Target, a contact-dependent growth inhibition immunity protein from Nocardiopsaceae (possibly one domain of it): METPEEKYKNLSYLFNCYLHQDWTIEGENLSEVFDSSQALQNLSGGIQREAETLLAEEYDNQFLDDIFFGQWGAGYEPEADGLDDWQHVLKEIVRYCDRYTEVE

Starting binder, a 120-residue nanobody: QVQLQESGGGLVQAGGSLRLSCAASGSISGILAMGWYRQAPGKQRELLASIMRNGSTVYADSVKDRFTISRDNAKNTVYLQINSLKPEDTAVYYCNSLVALSRYSREDYWGQGTQVTVSS

This is the structural model for those sequences.
Amino acid sequence: METPEEKYKNLSYLFNCYLHQDWTIEGENLSEVFDSSQALQNLSGGIQREAETLLAEEYDNQFLDDIFFGQWGAGYEPEADGLDDWQHVLKEIVRYCDRYTEVE
Amino acid sequence: QVQLQESGGGLVQAGGSLRLSCAASGSISGILAMGWYRQAPGKQRELLASIMRNGSTVYADSVKDRFTISRDNAKNTVYLQINSLKPEDTAVYYCNSLVALSRYSREDYWGQGTQVTVSS
Repeated sequence: METPEEKYKNLSYLFNCYLHQDWTIEGENLSEVFDSSQALQNLSGGIQREAETLLAEEYDNQFLDDIFFGQWGAGYEPEADGLDDWQHVLKEIVRYCDRYTEVE
Repeated sequence: QVQLQESGGGLVQAGGSLRLSCAASGSISGILAMGWYRQAPGKQRELLASIMRNGSTVYADSVKDRFTISRDNAKNTVYLQINSLKPEDTAVYYCNSLVALSRYSREDYWGQGTQVTVSS
């Protein structure tokens, strides 16, 4: 049985290391945080795939809240980018990662 | 303040392997993650692999099948095993630690780098 931490390591890295309680030091919104970090840009392929996988699970909002706020300690909230919920945040993460995904 | 001491670089033939080591000392209680980057001449420094405090690892797609990061908690040392080396892997390899200085700030600390040169 895999925990969210074991299954979603790249997302966990994003939230534990960059979107913690005072995440606005990194930028004012999600795209600025990505643009400011070479590490996140280099991990964008893994982050994107995990966001897509998590979206495909179709968890309800409470379950996603427990992961992001509870397990990963997110300081970032969907409202910071004018988004309704974590499902929409994950979709935006997928979109932002397109900027940095390498041609295979 | 964190000090990072790297070792293990050198000259290797294509297809070969190296194991890089990085020992952390000083004020290490705030380390969130330790990792390896590289920088080739004229290119930006790029993240290769990182290991978080809880033991979880992340890898850049370009290296995830060839490189393995690991840690010895008792020695505060991380290792990067780099296999199936190609001339394109030639670069200075840097150890990094990401440190929480407070709940509101963090800082990257860097080693001096170790040269890896892969000959064809």

The site was mostly helical, running from the target's Glu5 through Tyr13 and Cys17 to Glu26, with a second patch from Gln38 to Arg49. At the start, the binder's CDR2 lay against the target's Glu5, Lys9, Asn10, Tyr13 and Leu43, while CDR3 reached Cys17, Asp22 and Glu26. Framework residues covered the second patch.

Every structure and outcome here is a computer prediction, and none was measured. Each variant was built on and compared with the best design so far, the incumbent. Numbering is sequential along each chain, with no antibody scheme applied.

## Variant 1: Met52

Leucine in place of the binder's Met52 left predicted affinity about the same. Methionine had rested on the target's Tyr13, and leucine kept that contact while also reaching Asn16. Either medium-sized hydrophobic side chain seemed able to cover the ring. Methionine stayed.

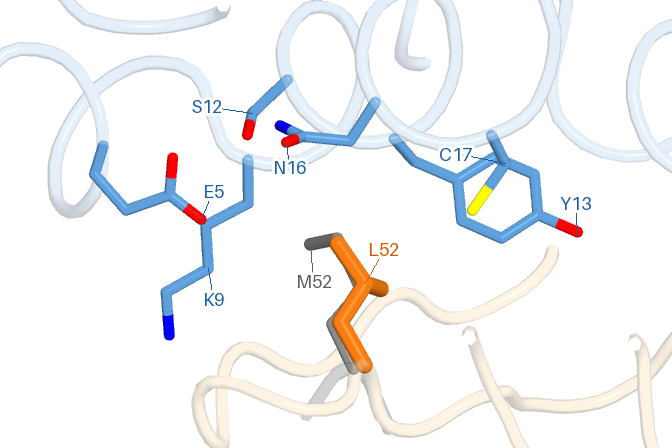
Leucine (orange) in place of Met52 (gray), with target residues in blue, including Tyr13 and Asn16. Each close-up shows one of several predicted models, with close polar atoms joined by dashes; a bond that most other predictions lack is treated as absent in the text.

## Variant 2: Ser50

With tyrosine in place of Ser50 in CDR2, predicted affinity fell sharply. Serine had only grazed the target's Tyr13, and the mutant could not be placed reliably on the target, so its contacts were unknown. Perhaps there was too little room for a second ring. The mutation was dropped.

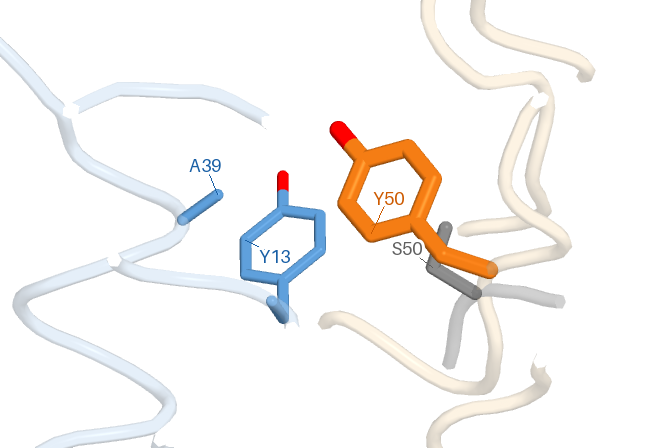
Tyrosine in place of Ser50, with the target's Tyr13 and Ala39.

## Variant 3: Thr57

Glutamine in place of Thr57 in CDR2 made no real difference to predicted binding. Both side chains only brushed the target's Lys9, suggesting a peripheral position. The binder's Met52 picked up the target's Ser12 to no evident benefit, and threonine was kept.

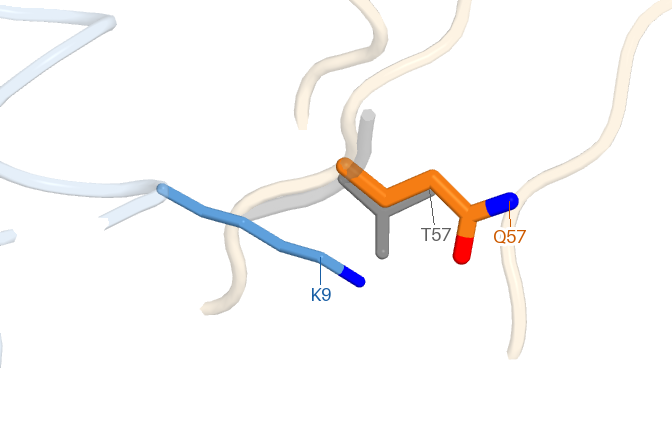
Glutamine in place of Thr57, beside the target's Lys9.

## Variant 4: Ser56

Isoleucine in place of Ser56 in CDR2 was predicted to bind more tightly. Serine had hardly reached the target's Glu5 and Lys9, whereas isoleucine packed against both and against Glu6. The binder's Met52 also gained the target's Asn16.

Glutamate and lysine carry their charges at the ends of hydrocarbon stems, and isoleucine probably benefited from lying across those stems. This variant became the incumbent.

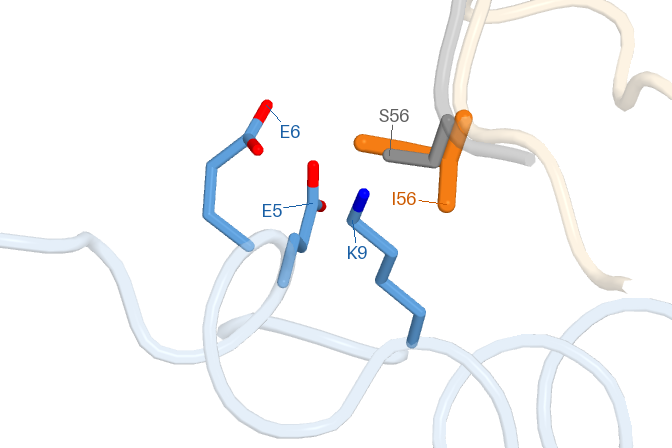
Isoleucine in place of Ser56, with the target's Glu5, Glu6 and Lys9.

## Variant 5: Ser50 and Val58

Valine in place of Ser50, together with glutamate in place of Val58, ranked far lower. No trustworthy pose emerged. Val58 had nestled among the target's Lys9, Asn10, Tyr13 and Leu43, where burying a charge would plausibly be costly. Valine at 50 might also have crowded Tyr13, so the blame could not be assigned. Neither was kept.

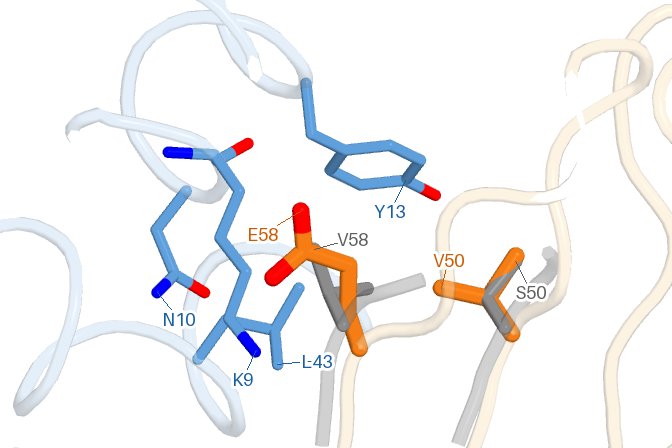
Valine in place of Ser50 and glutamate in place of Val58, with the target's Lys9, Asn10, Tyr13 and Leu43.

## Variant 6: Leu32

Predicted affinity held steady with isoleucine in place of Leu32 in CDR1. A faint contact with the target's Cys17 gave way to an equally faint one with Asn16. Elsewhere, the binder's Ser50 settled on Tyr13 and its Arg106 on His20, while its Leu98 left Tyr18. These shifts apparently balanced out, and the incumbent stood.

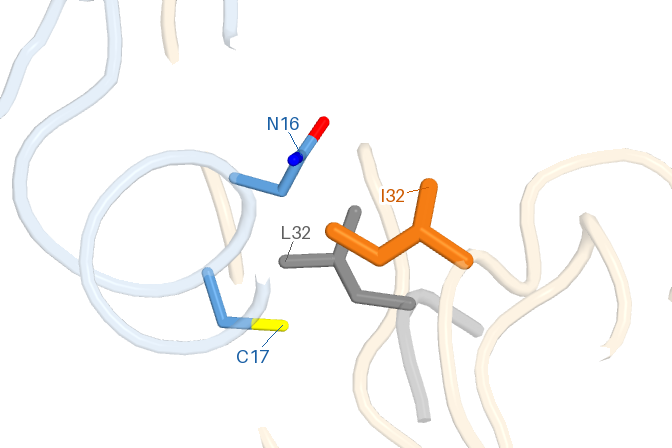
Isoleucine in place of Leu32, near the target's Asn16 and Cys17.

## Variant 7: Arg106

Asparagine in place of Arg106 in CDR3 ranked level with the incumbent. Arginine had leaned on the target's Tyr18, while the shorter amide hydrogen-bonded to His20 and the backbone of Cys17. One kind of contact seemed to substitute for the other. Arginine remained.

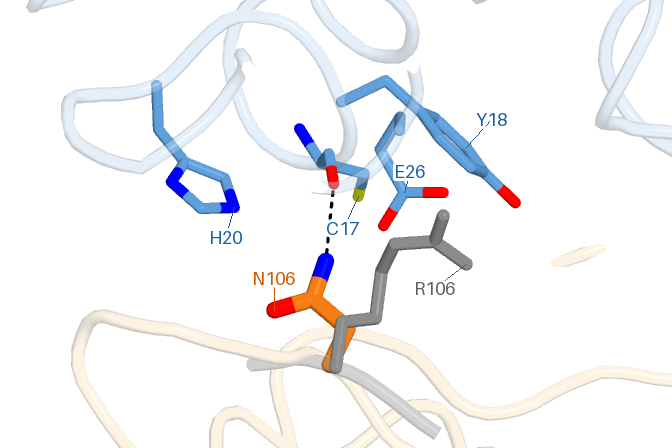
Asparagine in place of Arg106, with the target's Cys17, Tyr18, His20 and Glu26.

## Variant 8: Tyr104

Predicted affinity rose with proline in place of Tyr104 in CDR3. Tyrosine had packed against the target's Asp22, yet proline merely skimmed Ile25. Over in CDR2, the binder's Ser50 closed up on the target's Tyr13.

The contacts at 104 did not explain the gain. Removing the large ring may have let the nanobody seat itself better. Proline was carried forward.

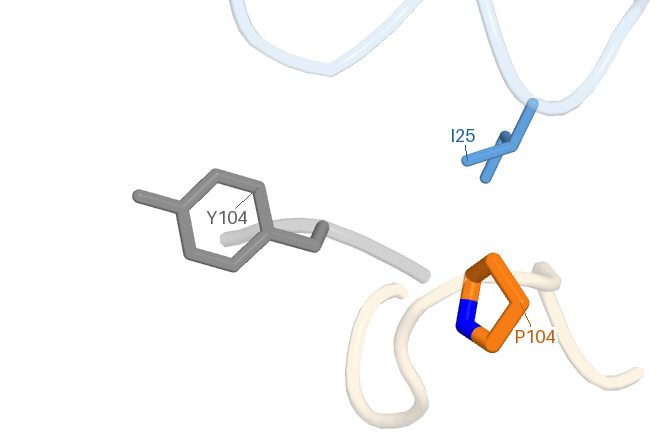
Proline in place of Tyr104 near the target's Ile25, with the old binder laid onto the new pose.

## Variant 9: Met52 and Ser105

A variant with phenylalanine in place of Met52 and arginine in place of Ser105 was predicted to bind much more weakly. Phenylalanine kept the target's Tyr13 but exchanged Asn16 for Ser12, and the binder's Leu32 came off Cys17. Arginine, like serine, scarcely met the target's Ile25.

A rigid ring at 52 could have disturbed the fit, but the arginine's share was unknown. Both were discarded.

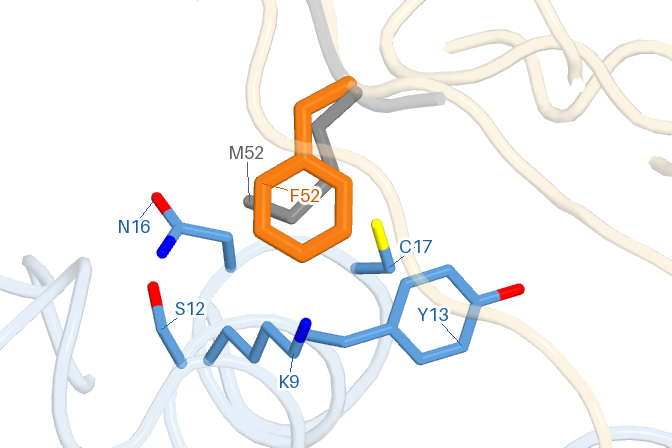
Phenylalanine in place of Met52, with the target's Ser12, Tyr13, Asn16 and Cys17.

## Variant 10: Leu32 and Asn54

Isoleucine in place of Leu32, combined with serine in place of Asn54, gave higher predicted affinity. The contacts offered little explanation: residue 32 still lay on the target's Cys17, and residue 54 still hydrogen-bonded to Glu5.

Isoleucine alone had been neutral in variant 6, which hinted at serine, but that was before Pro104 arrived. The gain could only be credited to the pair, and both joined the incumbent.

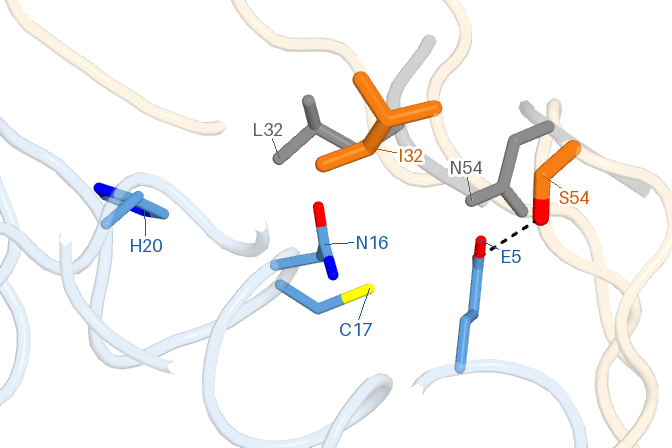
Isoleucine in place of Leu32 and serine in place of Asn54, with the target's Glu5, Asn16 and Cys17.

## Variant 11: Ser54 and Pro104

Asparagine in place of Ser54, along with glycine in place of Pro104, lowered predicted affinity. Residue 54 lost its hydrogen bond to the target's Glu5, and residue 104 drifted from the edge of Ile25 to the edge of Asp22. The binder's Ile32 left Cys17, and its Arg106 moved to His20, giving up Tyr18 and a salt bridge to Glu26.

Glycine may have loosened CDR3, although asparagine could have contributed too. The incumbent was retained.

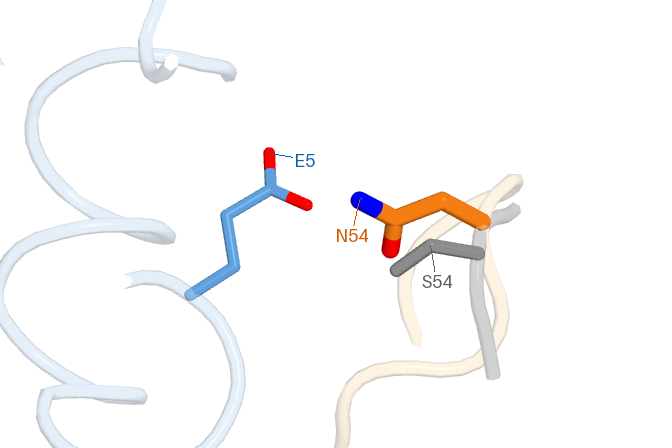
Asparagine in place of Ser54, beside the target's Glu5.

## Variant 12: Ile56

Glycine in place of Ile56 was expected to hurt. Packing against the target's Glu5, Glu6 and Lys9 dwindled to a glancing contact with Glu5, and the binder's Arg106 lost Tyr18. This mirrored variant 4 and supported the idea that this stretch of helix favored a hydrophobic cover. Isoleucine stayed.

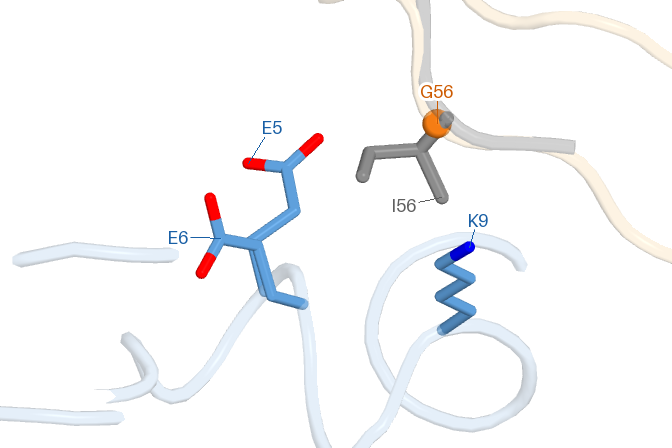
Glycine in place of Ile56, with the target's Glu5, Glu6 and Lys9.

## Variant 13: Ser54 and Pro104

With proline in place of Ser54 and glutamine in place of Pro104, predicted affinity was essentially unchanged. Proline had no lasting contact with the target, but the binder's Arg53 took over Glu5 with a salt bridge. Glutamine only grazed the target's Asp22.

The binder's Gly55 gained a backbone hydrogen bond to Lys9, and its Ala60 reached Asn42. Against that, its Ile56 lost Lys9 and its Arg106 lost Tyr18 and Glu26. The serine's hydrogen bond thus looked replaceable, but neither mutation was adopted.

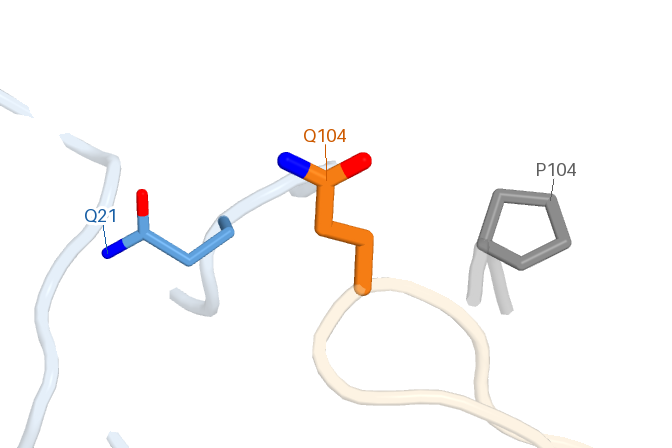
Glutamine in place of Pro104 near the target's Gln21, with the old binder laid onto the new pose.

## Variant 14: Ser105

Phenylalanine in place of Ser105 neither raised nor lowered predicted affinity appreciably. Serine had been at the fringe of the target's Ile25, whereas the ring lay against His20 and Asp22. Covering these polar residues apparently earned little, and serine was kept.

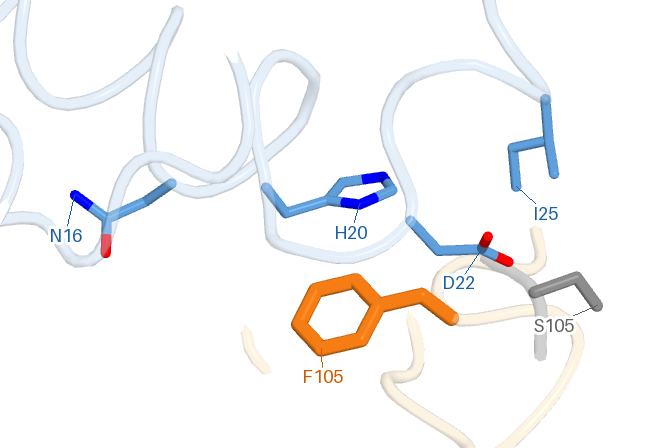
Phenylalanine in place of Ser105, with the target's His20, Asp22 and Ile25.

## Variant 15: Ile56

Valine in place of Ile56 was predicted to bind about as tightly. One carbon smaller, it lost the target's Glu6 but held Glu5 and Lys9. Both residues branch at the beta carbon, so bulk close to the backbone may have mattered more than reach. The incumbent did not change.

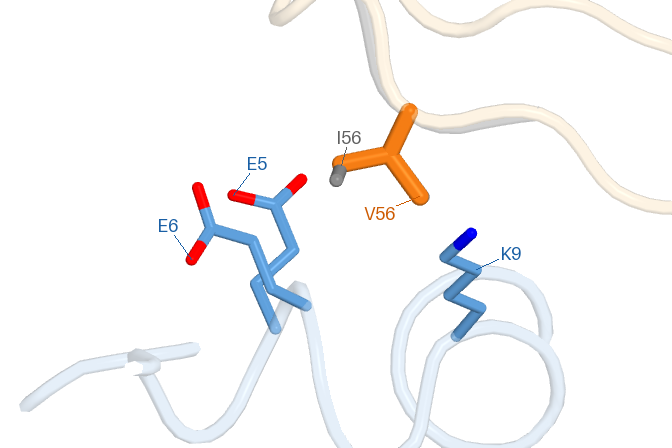
Valine in place of Ile56, with the target's Glu5, Glu6 and Lys9.

## Variant 16: Pro104

The ranking hardly moved with isoleucine in place of Pro104. Both residues made only marginal contact with the target's Ile25. This suggested that variant 8 owed more to losing tyrosine than to anything unique about proline, which nevertheless stayed.

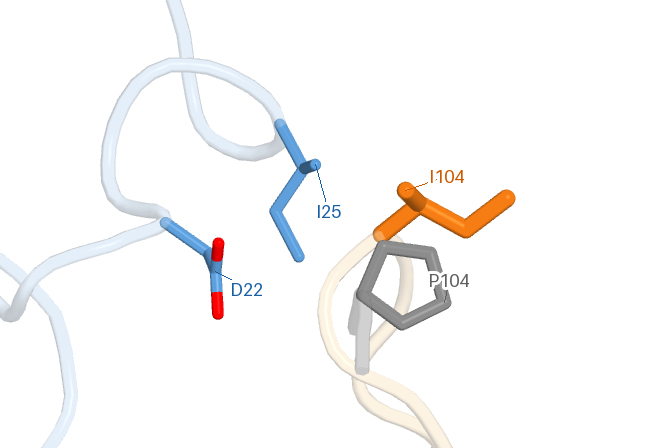
Isoleucine in place of Pro104, near the target's Asp22 and Ile25.

## Variant 17: Ile56 and Ser105

Predicted affinity was far lower with phenylalanine in place of Ile56 and aspartate in place of Ser105. The ring still covered the target's Glu5, Glu6 and Lys9, but the binder's Met52 lost Ser12 and its Ser54 lost the hydrogen bond to Glu5. Aspartate remained on the outskirts of the target's Ile25.

The ring may have pushed CDR2 outward, or aspartate may have been repelled by the target's Asp22 and Glu26. The two effects could not be separated, and both mutations were dropped.

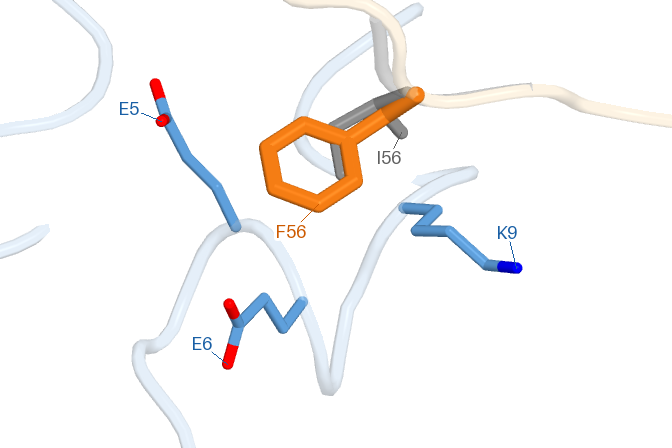
Phenylalanine in place of Ile56, with the target's Glu5, Glu6 and Lys9.

## Variant 18: Ser54 and Val58

Asparagine in place of Ser54, paired with alanine in place of Val58, brought a large fall in predicted affinity. Asparagine preserved the hydrogen bond to the target's Glu5, but alanine retained only Tyr13, losing Lys9, Asn10 and Leu43. A new hydrogen bond from the binder's Arg106 to Tyr18 did not compensate.

An underfilled pocket at 58 was the likelier cause, though alanine was never tried alone. The incumbent held.

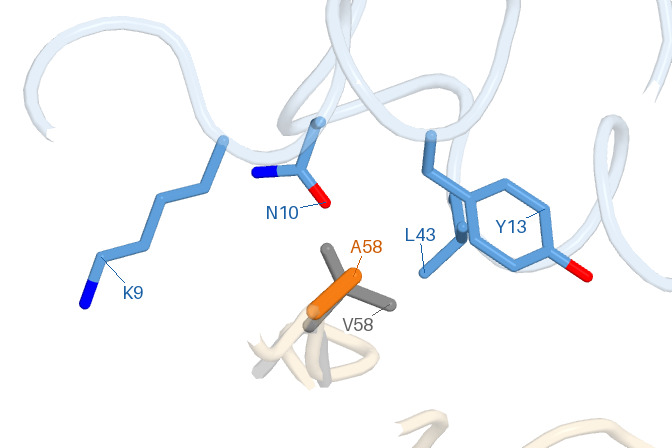
Alanine in place of Val58, with the target's Lys9, Asn10, Tyr13 and Leu43.

## Variant 19: Ile56

Leucine in place of Ile56 was predicted to bind more weakly. It kept the target's Glu5 and Glu6 but missed Lys9. The binder's Met52 also lost Ser12, and its Ser54 no longer bonded to Glu5.

Leucine has the same atoms as isoleucine but branches one carbon farther out, so shape seemed to count as well as hydrophobicity. Isoleucine was retained.

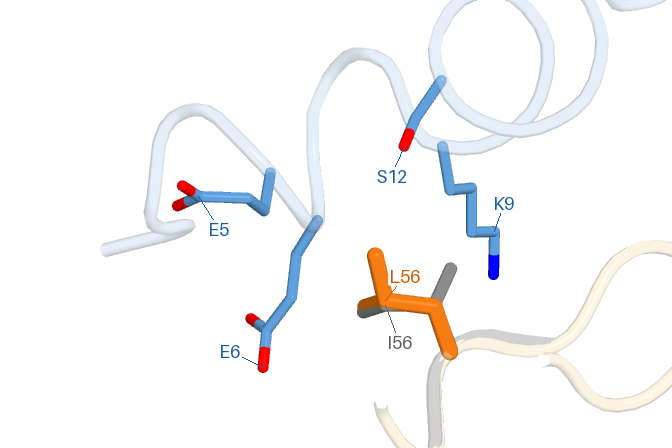
Leucine in place of Ile56, with the target's Glu5, Glu6, Lys9 and Ser12.

## What this target wants

The best design overall came from variant 10 and carried Ile32, Ser54, Ile56 and Pro104. It ranked far above the start, and its interface was predicted with confidence.

Final sequence: QVQLQESGGGLVQAGGSLRLSCAASGSISGIIAMGWYRQAPGKQRELLASIMRSGITVYADSVKDRFTISRDNAKNTVYLQINSLKPEDTAVYYCNSLVALSRPSREDYWGQGTQVTVSS

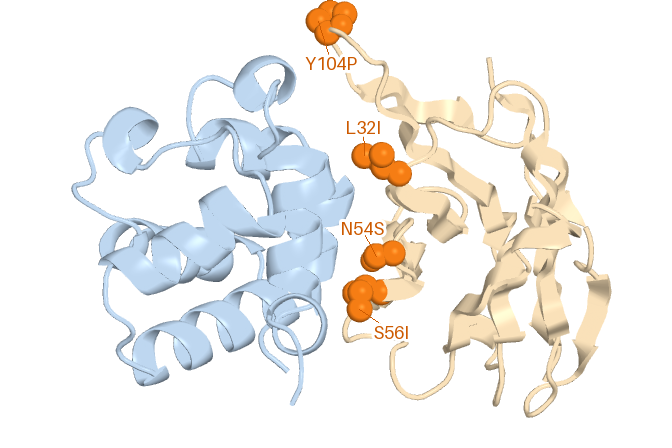
The final complex, with the target in pale blue, the binder in pale orange and the side chains that differ from the start as orange spheres.

The predictions favored a close-fitting, largely aliphatic CDR2 along the target's first helix. Binder position 56 did best with isoleucine or valine over the target's Glu5 and Lys9, while serine, glycine and leucine did less well. Val58 filled the space among the target's Lys9, Asn10, Tyr13 and Leu43, and both variants that replaced it ranked far lower, though each had a second mutation. Beside the target's Tyr13, the predictions favored a small serine at binder position 50 and methionine or leucine at 52.

Serine at 54, bonding to the target's Glu5, and isoleucine at 32, on Cys17, were favored as a pair. In CDR3, proline or isoleucine at 104 was preferred to tyrosine. The binder's Arg106 ended up spanning the target's Cys17, Tyr18, Ile25 and Glu26, although asparagine had done as well in an earlier design.

The binder's Leu98 sat on Cys17, its Leu47 on Ala39, Asn42 and Leu43, and its Asp61 formed a salt bridge to Arg49. None was mutated, so their importance went untested, as did the possible repulsion between the binder's Lys64 and the target's Arg49.

The predictions argued most clearly against tyrosine at binder position 50. Phenylalanine at 52 or 56, a charge at 105 and glycine at 104 were also suspect, but appeared only in double mutants. Extra contact at 105 brought no predicted gain.